# Mutating a nanobody against a glyoxalase-like protein

The target is a glyoxalase-like domain-containing protein from Actinomycetes.

Target sequence: MHKSRIGGIFIDHPATSFEASRAFWAAAMGRTGEQDCDPYFSLGTFSGQIVIELQRLEDDTGPRVHLDVDTDDVDAEADRLETLGARRLRSCDAGRYWQMVDPGGLVFCVIPPHTTDFDEQATRWD

Starting nanobody, numbered sequentially like the target: DVQLQESGGGLVQAGGSLRLSCAASGSISFIYLMGWWRQAPGKEREFVARISYRRKKTLADSVKGRFTISIDSAENTLALQMNRLKPEDTAVYYCFAFLQGSYWGQGTQVTVSS

Predicted starting complex, target first:
């Protein structure tokens, strides 16, 4: 038994297009934004506590959009998503979260929750 | 609207410790991108520490190993533990938060005497 919800939306760009994308999306959303930890730039919270950030990719595999799936049990949620057709790519941050890919090849992350509304907003999985 | 209120500043001798707190009020009781900045007399405001979306903590090089940033979940407040304080740490310390825009507290004075 565990819970999950979408907690974040990330706009990923390689270094060559990152600054142009950052400037575009900040203007498009009417936000000045704020530097988060490297390599992230935050556009802040939307629709309550969901965040939108930009991420500079170290390789040239983008651009893409990825989602963060917030969960109180990253291994159980990753297992559940694998039964639905996802695949683990990488254990990240000393095992704190998983990078995964959906059946169509879209990368996403499964990560501990970061919002105070998690218990209210999350779906419970039995 | 969000309002930020700092507390815990004061006078301390070099080598001592202080703990600053920042309470957020208004429409949000927890803010994912919060931190601390400081401003010494005659200087520009400078970054001290922040907690990011992924709960990653970033500290300025000048305070690494001496300061710790945390969220006090029992009090729903941001804290800055400052150890081994130096006279150079003397400044007004500001709580900072980012949601749709930037929010700043009014500041709390920290004075470190030799």
């Amino acid at each position: 038994m565990h819970k999950s919800r979408i907690g974040g939306i990330f706009i990923d760009h390689p270094a060559t297009s990152f600054e142009a994308s950052r400037a575009f999306w900040a203007a498009a959303m009417g936000r000045t934004g704020e530097q988060d930890c490297d390599p992230y730039f935050s556009l802040g919270t939307f629709s309550g506590q969901i965040v939108i950030e930009l991420q500079r990719l170290e390789d040239d595999t983008g651009p893409r959009v990825h989602l963060d799936v917030d969960t109180d049990d990253v291994d159980a949620e990753a297992d559940r998503l694998e039964t639905l057709g996802a695949r683990r790519l990488r254990s990240c941050d000393a095992g704190r979260y998983w990078q995964m890919v959906d059946p169509g090849g879209l990368v996403f992350c499964v990560i501990p929750p970061h919002t105070t509304d998690f218990d209210e907003q999350a779906t419970r999985w039995d | 609207d969000v309002q930020l209120q700092e507390s815990g500043g004061g006078l301390v001798q070099a080598g001592g410790s202080l703990r600053l707190s920042c309470a957020a009020s208004g429409s949000i009781s927890f803010i994912y991108l919060m931190g601390w900045w400081r401003q010494a007399p005659g200087k520009e405001r400078e970054f001290v520490a922040r907690i990011s979306y992924r709960r990653k903590k970033t500290l300025a090089d000048s305070v690494k190993g001496r300061f710790t940033i945390s969220i006090d979940s029992a009090e729903n407040t941001l804290a800055l533990q400052m150890n081994r304080l130096k006279p150079e740490d003397t400044a007004v310390y500001y709580c900072f938060a980012f949601l749709q825009g930037s929010y700043w507290g009014q500041g709390t004075q920290v004075t470190v005497s030799s």

All structures and binding effects here come from computation, not laboratory measurement.

## T58→Q

The binder's T58, in CDR2, only grazes target C37. What does glutamine do here?

Prediction: The variant is superior by the score and becomes the template for further mutations. Q58 packs against C37, probably thanks to its longer reach. Binder R50 also gains a hydrogen bond to the backbone of target Q35, though two other hydrogen bonds disappear.

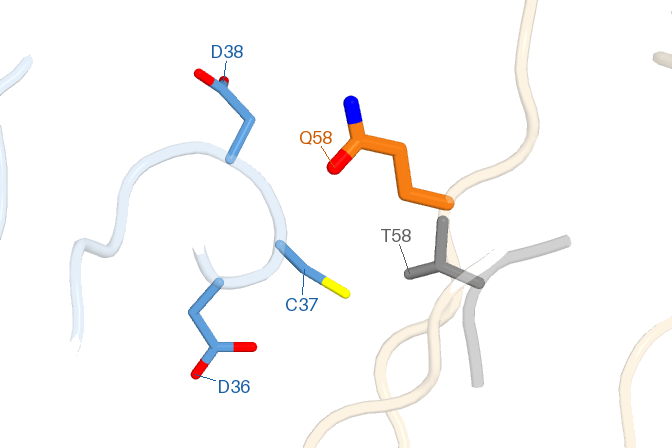
T58→Q near target D36, C37 and D38, with the old side chain gray, the new one orange and target residues blue. In every panel, a dashed line is a polar contact in that particular model; the text counts only contacts that most of the models share.

## F98→G and L99→Q

In CDR3, F98 lies against target G33, E34, S42, L43 and G44, while L99 makes a backbone-to-backbone hydrogen bond with T45. How do glycine and glutamine compare?

Prediction: They are expected to impair binding severely, and no reliable pose emerges. Glycine removes a broad packing surface, making it the likelier cause.

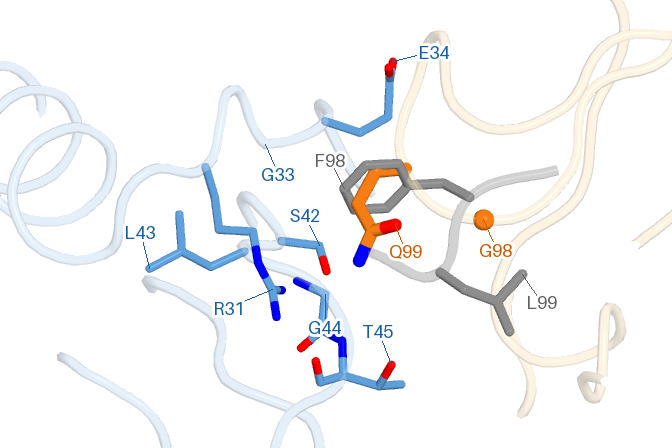
F98→G and L99→Q overlaid on the template's pose, near target E34, S42, G44 and T45.

## K56→R and L99→Q

Binder K56 touches target C37 and hydrogen-bonds to the D38 backbone; L99 pairs with the T45 backbone. What happens with arginine and glutamine?

Prediction: Modelled binding improves, and both mutations join the template. R56 keeps lysine's contacts and adds target Y40, perhaps through its broad, flat tip. Q99 retains the backbone bond and also packs against T45. Its acceptability here points further to F98→G as the previous variant's problem.

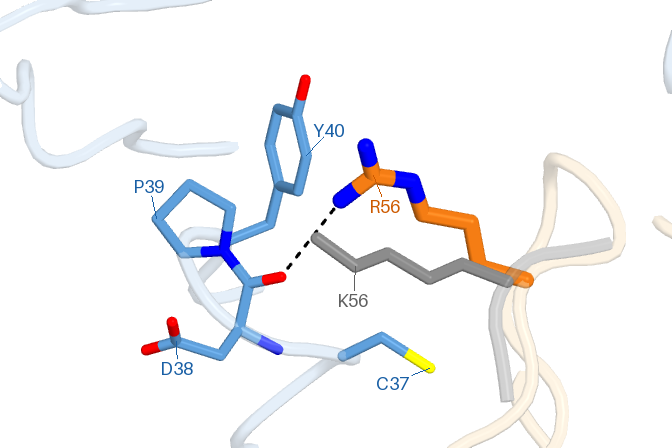
K56→R beside target C37, D38 and Y40.

## R54→K and F98→Y

Binder R54 forms a salt bridge with target D68, touches I111 and hydrogen-bonds to H114 and R96. F98 covers the patch around G33 and G44. Are their close relatives interchangeable with them?

Prediction: This variant is far inferior by the score, with no dependable pose. Lysine offers fewer hydrogen-bond donors, and tyrosine's hydroxyl may not fit; either could be responsible.

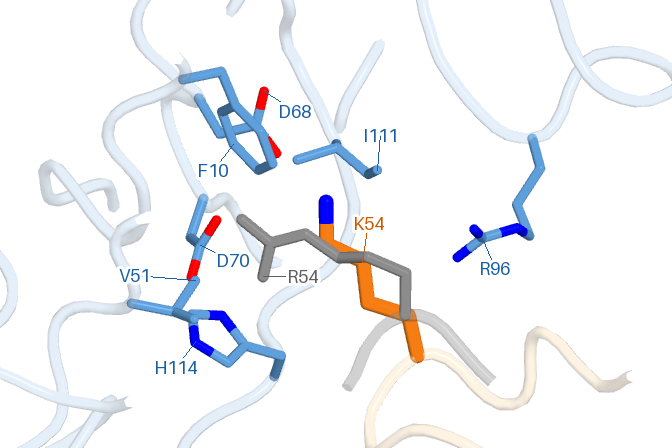
R54→K overlaid on the template's pose, near target D68, D70, I111 and H114.

## R50→L, S52→V and F98→I

Binder R50 runs along target Q35, D36 and C37, S52 brushes the last two, and F98 rests on the G33/G44 patch. Can aliphatic side chains do these jobs?

Prediction: Computed binding suffers greatly, leaving the pose uncertain. The trio removes a positive charge near acidic D36, a hydroxyl and an aromatic ring, so the cause cannot be separated.

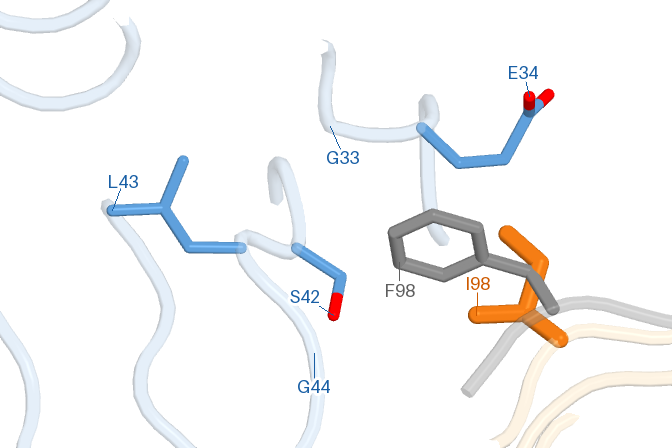
F98→I overlaid on the template's pose, near target G33, E34, S42 and G44.

## L33→Y and F98→W

L33, in CDR1, touches target E34 and D36, and F98 shares E34. What do larger aromatics bring?

Prediction: The score is far inferior, and the nanobody finds no convincing placement. Two bulkier side chains may crowd the surface around E34.

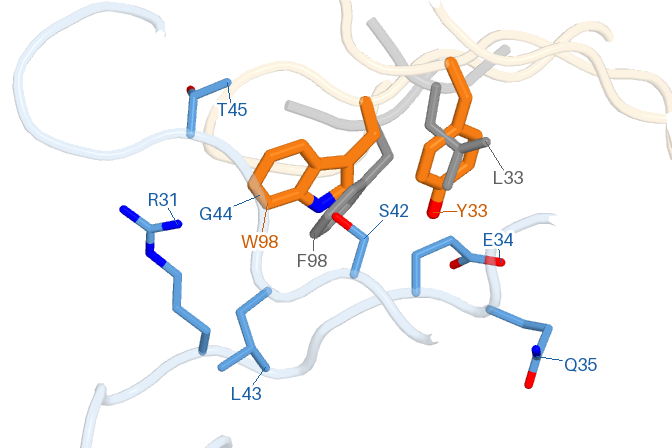
L33→Y and F98→W overlaid on the template's pose, near target E34, Q35 and S42.

## S29→H and Y53→K

Binder S29 just reaches target T116, while Y53 sits against target V51, E53 and H114. How do histidine and lysine fare?

Prediction: The pair is predicted to impair binding. H29 gains a hydrogen bond to the backbone of target G48, but K53 keeps only H114. Losing the ring's packing plausibly outweighs the new bond.

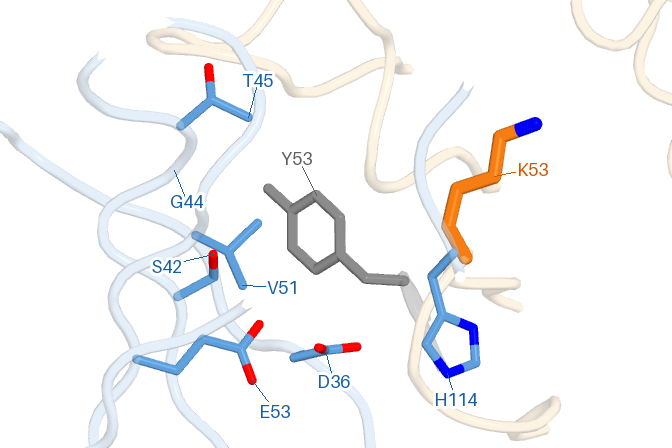
Y53→K near target V51, E53 and H114.

## I31→T and S52→T

Binder I31 contacts target Q49 and T115, and S52 skims D36 and C37. What if both become threonine?

Prediction: By the score, the result is far inferior. T31 loses Q49, and although T52 packs against C37, binder R50 loses its packing along Q35 to C37. A branched residue at 52 may disturb that neighbour.

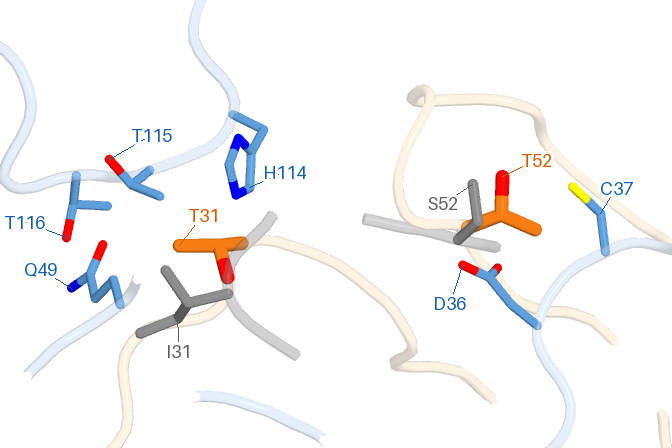
I31→T and S52→T near target D36, C37, Q49 and T115.

## I31→N, S52→R and R56→S

Alongside I31's contacts with target Q49 and T115 and S52's light touch on D36 and C37, binder R56 engages C37, D38 and Y40. What follows from changing all three?

Prediction: Expected binding is heavily impaired, and the pose shifts. N31 hydrogen-bonds to Q49 and R52 lies against D36 and C37, but S56 has no lasting contact. R50 again loses its packing, possibly displaced by the new arginine.

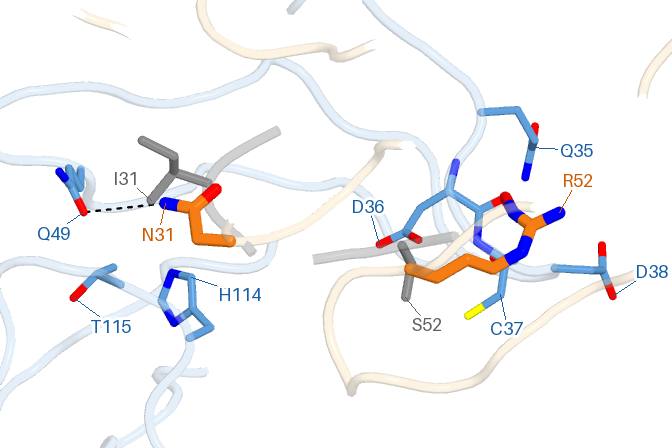
I31→N and S52→R near target D36, C37, Q49 and T115.

## Y53→L and S102→P

Binder Y53 meets target V51, E53 and H114; S102, in CDR3, hardly reaches E34. How are leucine and proline received?

Prediction: The variant scores as far inferior and yields no trustworthy pose. Leucine may be too short to replace the ring, or proline may distort CDR3.

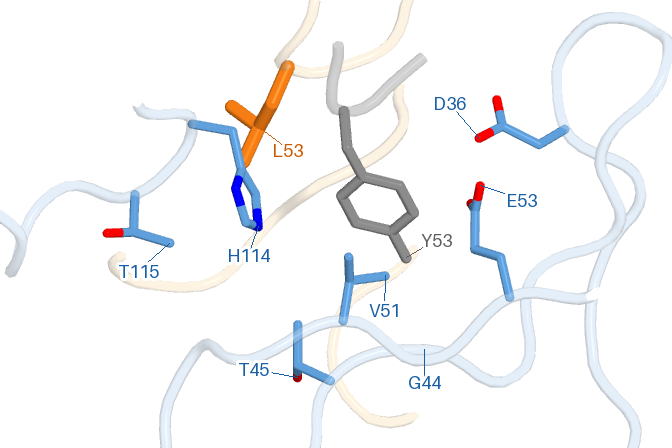
Y53→L overlaid on the template's pose, near target V51, E53 and H114.

## Y32→L and S52→N

In this template, binder Y32 has no stable target contact, and S52 only brushes D36 and C37. What do leucine and asparagine offer?

Prediction: Together they are predicted to improve binding, and both are kept. L32 settles against target G44, T45 and V51, a surface that seems to suit a compact hydrophobic group. N52 packs against D36 and C37 and hydrogen-bonds to D36, a natural partner for its amide. Either mutation could supply the gain.

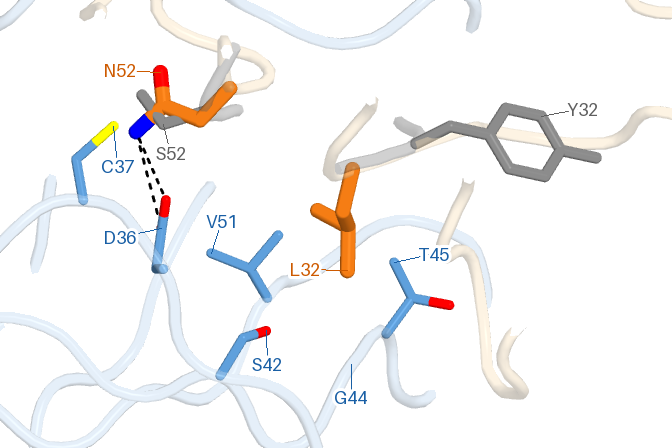
Y32→L and S52→N near target D36, C37, G44, T45 and V51.

## F30→M, R50→N and N52→R

Binder F30 touches target T45, Q49, H114 and T115, while R50 and N52 hydrogen-bond to Q35 and D36, respectively. Can methionine and an exchange of the polar pair substitute?

Prediction: Modelled binding is greatly impaired, with no credible pose. Arginine and asparagine differ in reach, so swapping them may break both bonds; the lost ring could also matter.

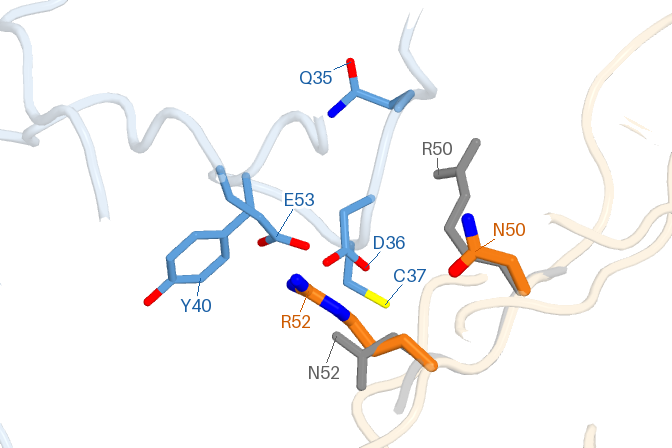
R50→N and N52→R overlaid on the template's pose, near target Q35, D36 and C37.

## R54→F and R56→K

Binder R54 bridges to target D68 and touches I111 and H114; R56 rests on C37. What changes without these arginines?

Prediction: The variant is inferior by the score. F54 packs against target R96 and I111 but cannot form the salt bridge, the likelier cost. K56 keeps C37 and hydrogen-bonds to the D38 backbone.

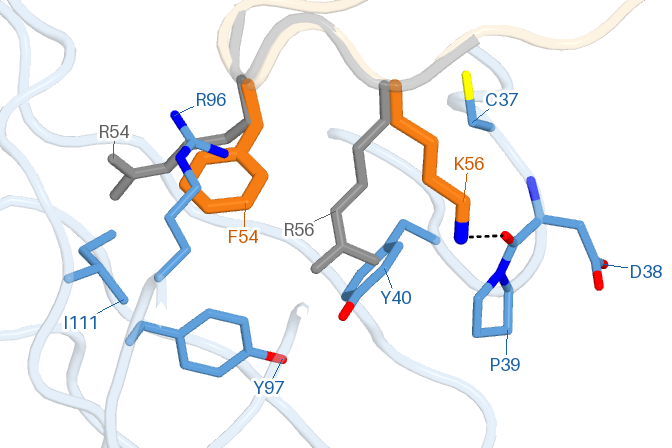
R54→F and R56→K near target C37, D38, R96 and I111.

## L33→I, K57→T and G101→D

Binder L33 lies against target E34 and D36, K57 grazes C37, and G101 makes no persistent contact. What do isoleucine, threonine and aspartate change?

Prediction: The score is superior, so all three enter the template. Each new residue has essentially its predecessor's contacts, which leaves the gain unexplained.

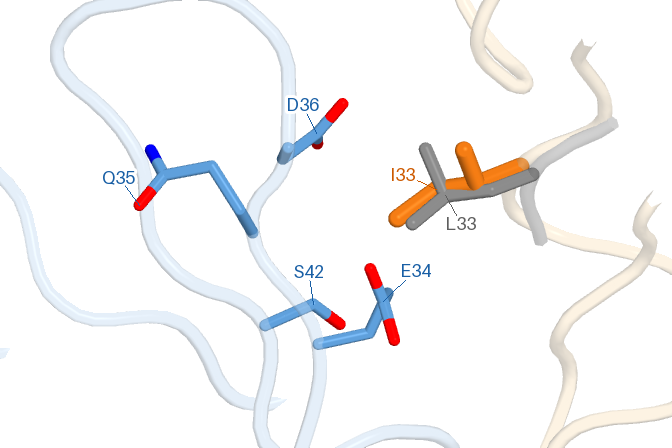
L33→I beside target E34, Q35 and D36.

## R50→W and F98→T

Binder R50 hydrogen-bonds to the target's Q35 backbone, and F98 covers G33, E34, S42 and G44. How does enlarging one and shrinking the other play out?

Prediction: A large loss of binding is expected, and the pose is unresolved. Tryptophan lacks arginine's flexibility and charge, while threonine probably covers too little surface.

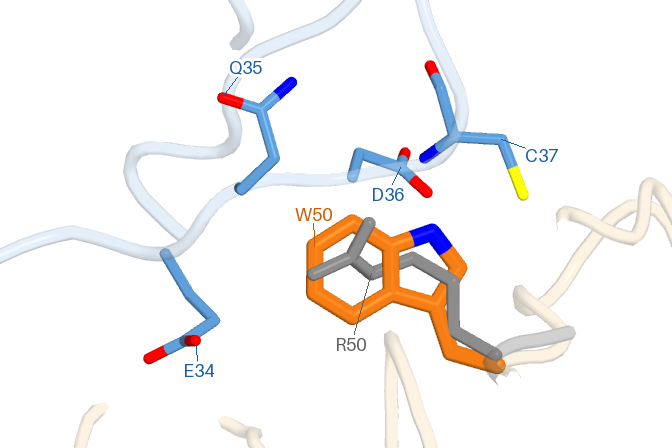
R50→W overlaid on the template's pose, near target Q35, D36 and C37.

## R50→Y and F96→I

Binder R50 follows target Q35 to C37, and F96 presses on E34. What about tyrosine and isoleucine?

Prediction: These mutations impair computed binding. Y50 hydrogen-bonds to E34 but gives up arginine's contacts, and I96 scarcely reaches E34. Both losses may contribute.

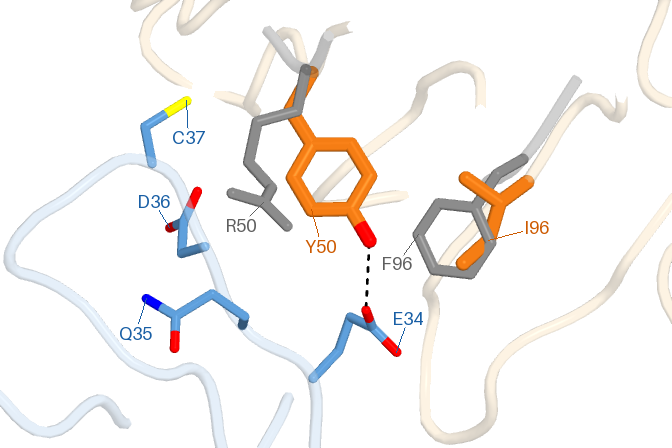
R50→Y and F96→I near target E34, Q35, D36 and C37.

## The resulting design

The best design carries Y32→L, L33→I, S52→N, K56→R, K57→T, T58→Q, L99→Q and G101→D. It is far superior to the start by the score, with a confidently predicted interface.

Final sequence: DVQLQESGGGLVQAGGSLRLSCAASGSISFILIMGWWRQAPGKEREFVARINYRRRTQLADSVKGRFTISIDSAENTLALQMNRLKPEDTAVYYCFAFQQDSYWGQGTQVTVSS

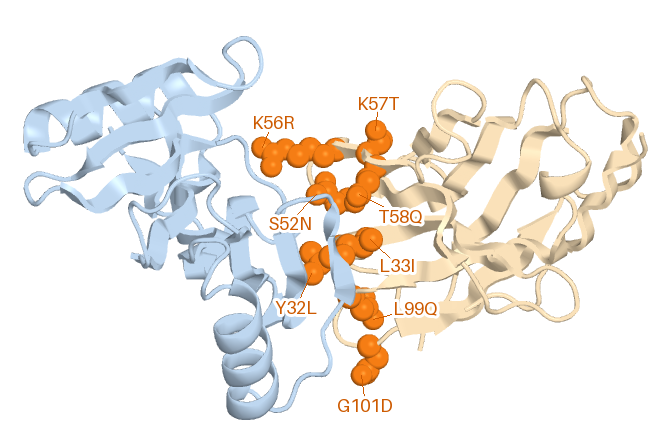
The final complex, with the target pale blue, the binder pale orange and the mutated side chains as orange spheres.

## What this target wants

The predictions favor polar CDR2 side chains along target Q35 to D38: R50 and Q58 hydrogen-bond to the backbone, N52 bonds to D36, and R56 rests on C37 while bonding to target Y97. Binder R54 supplies a positive charge for target D68 and D70.

Packing appears to need aromatic rings at binder F30, Y53, F96 and F98, with compact hydrophobic residues at L32 and I33. Binder Q99 pairs with the T45 backbone, a bond leucine also makes.

The predictions discourage replacing F98, R50, Y53 or R54, and placing branched residues or arginine at 52. Every such variant is inferior by the score, although each carries other mutations too, so individual blame remains an inference.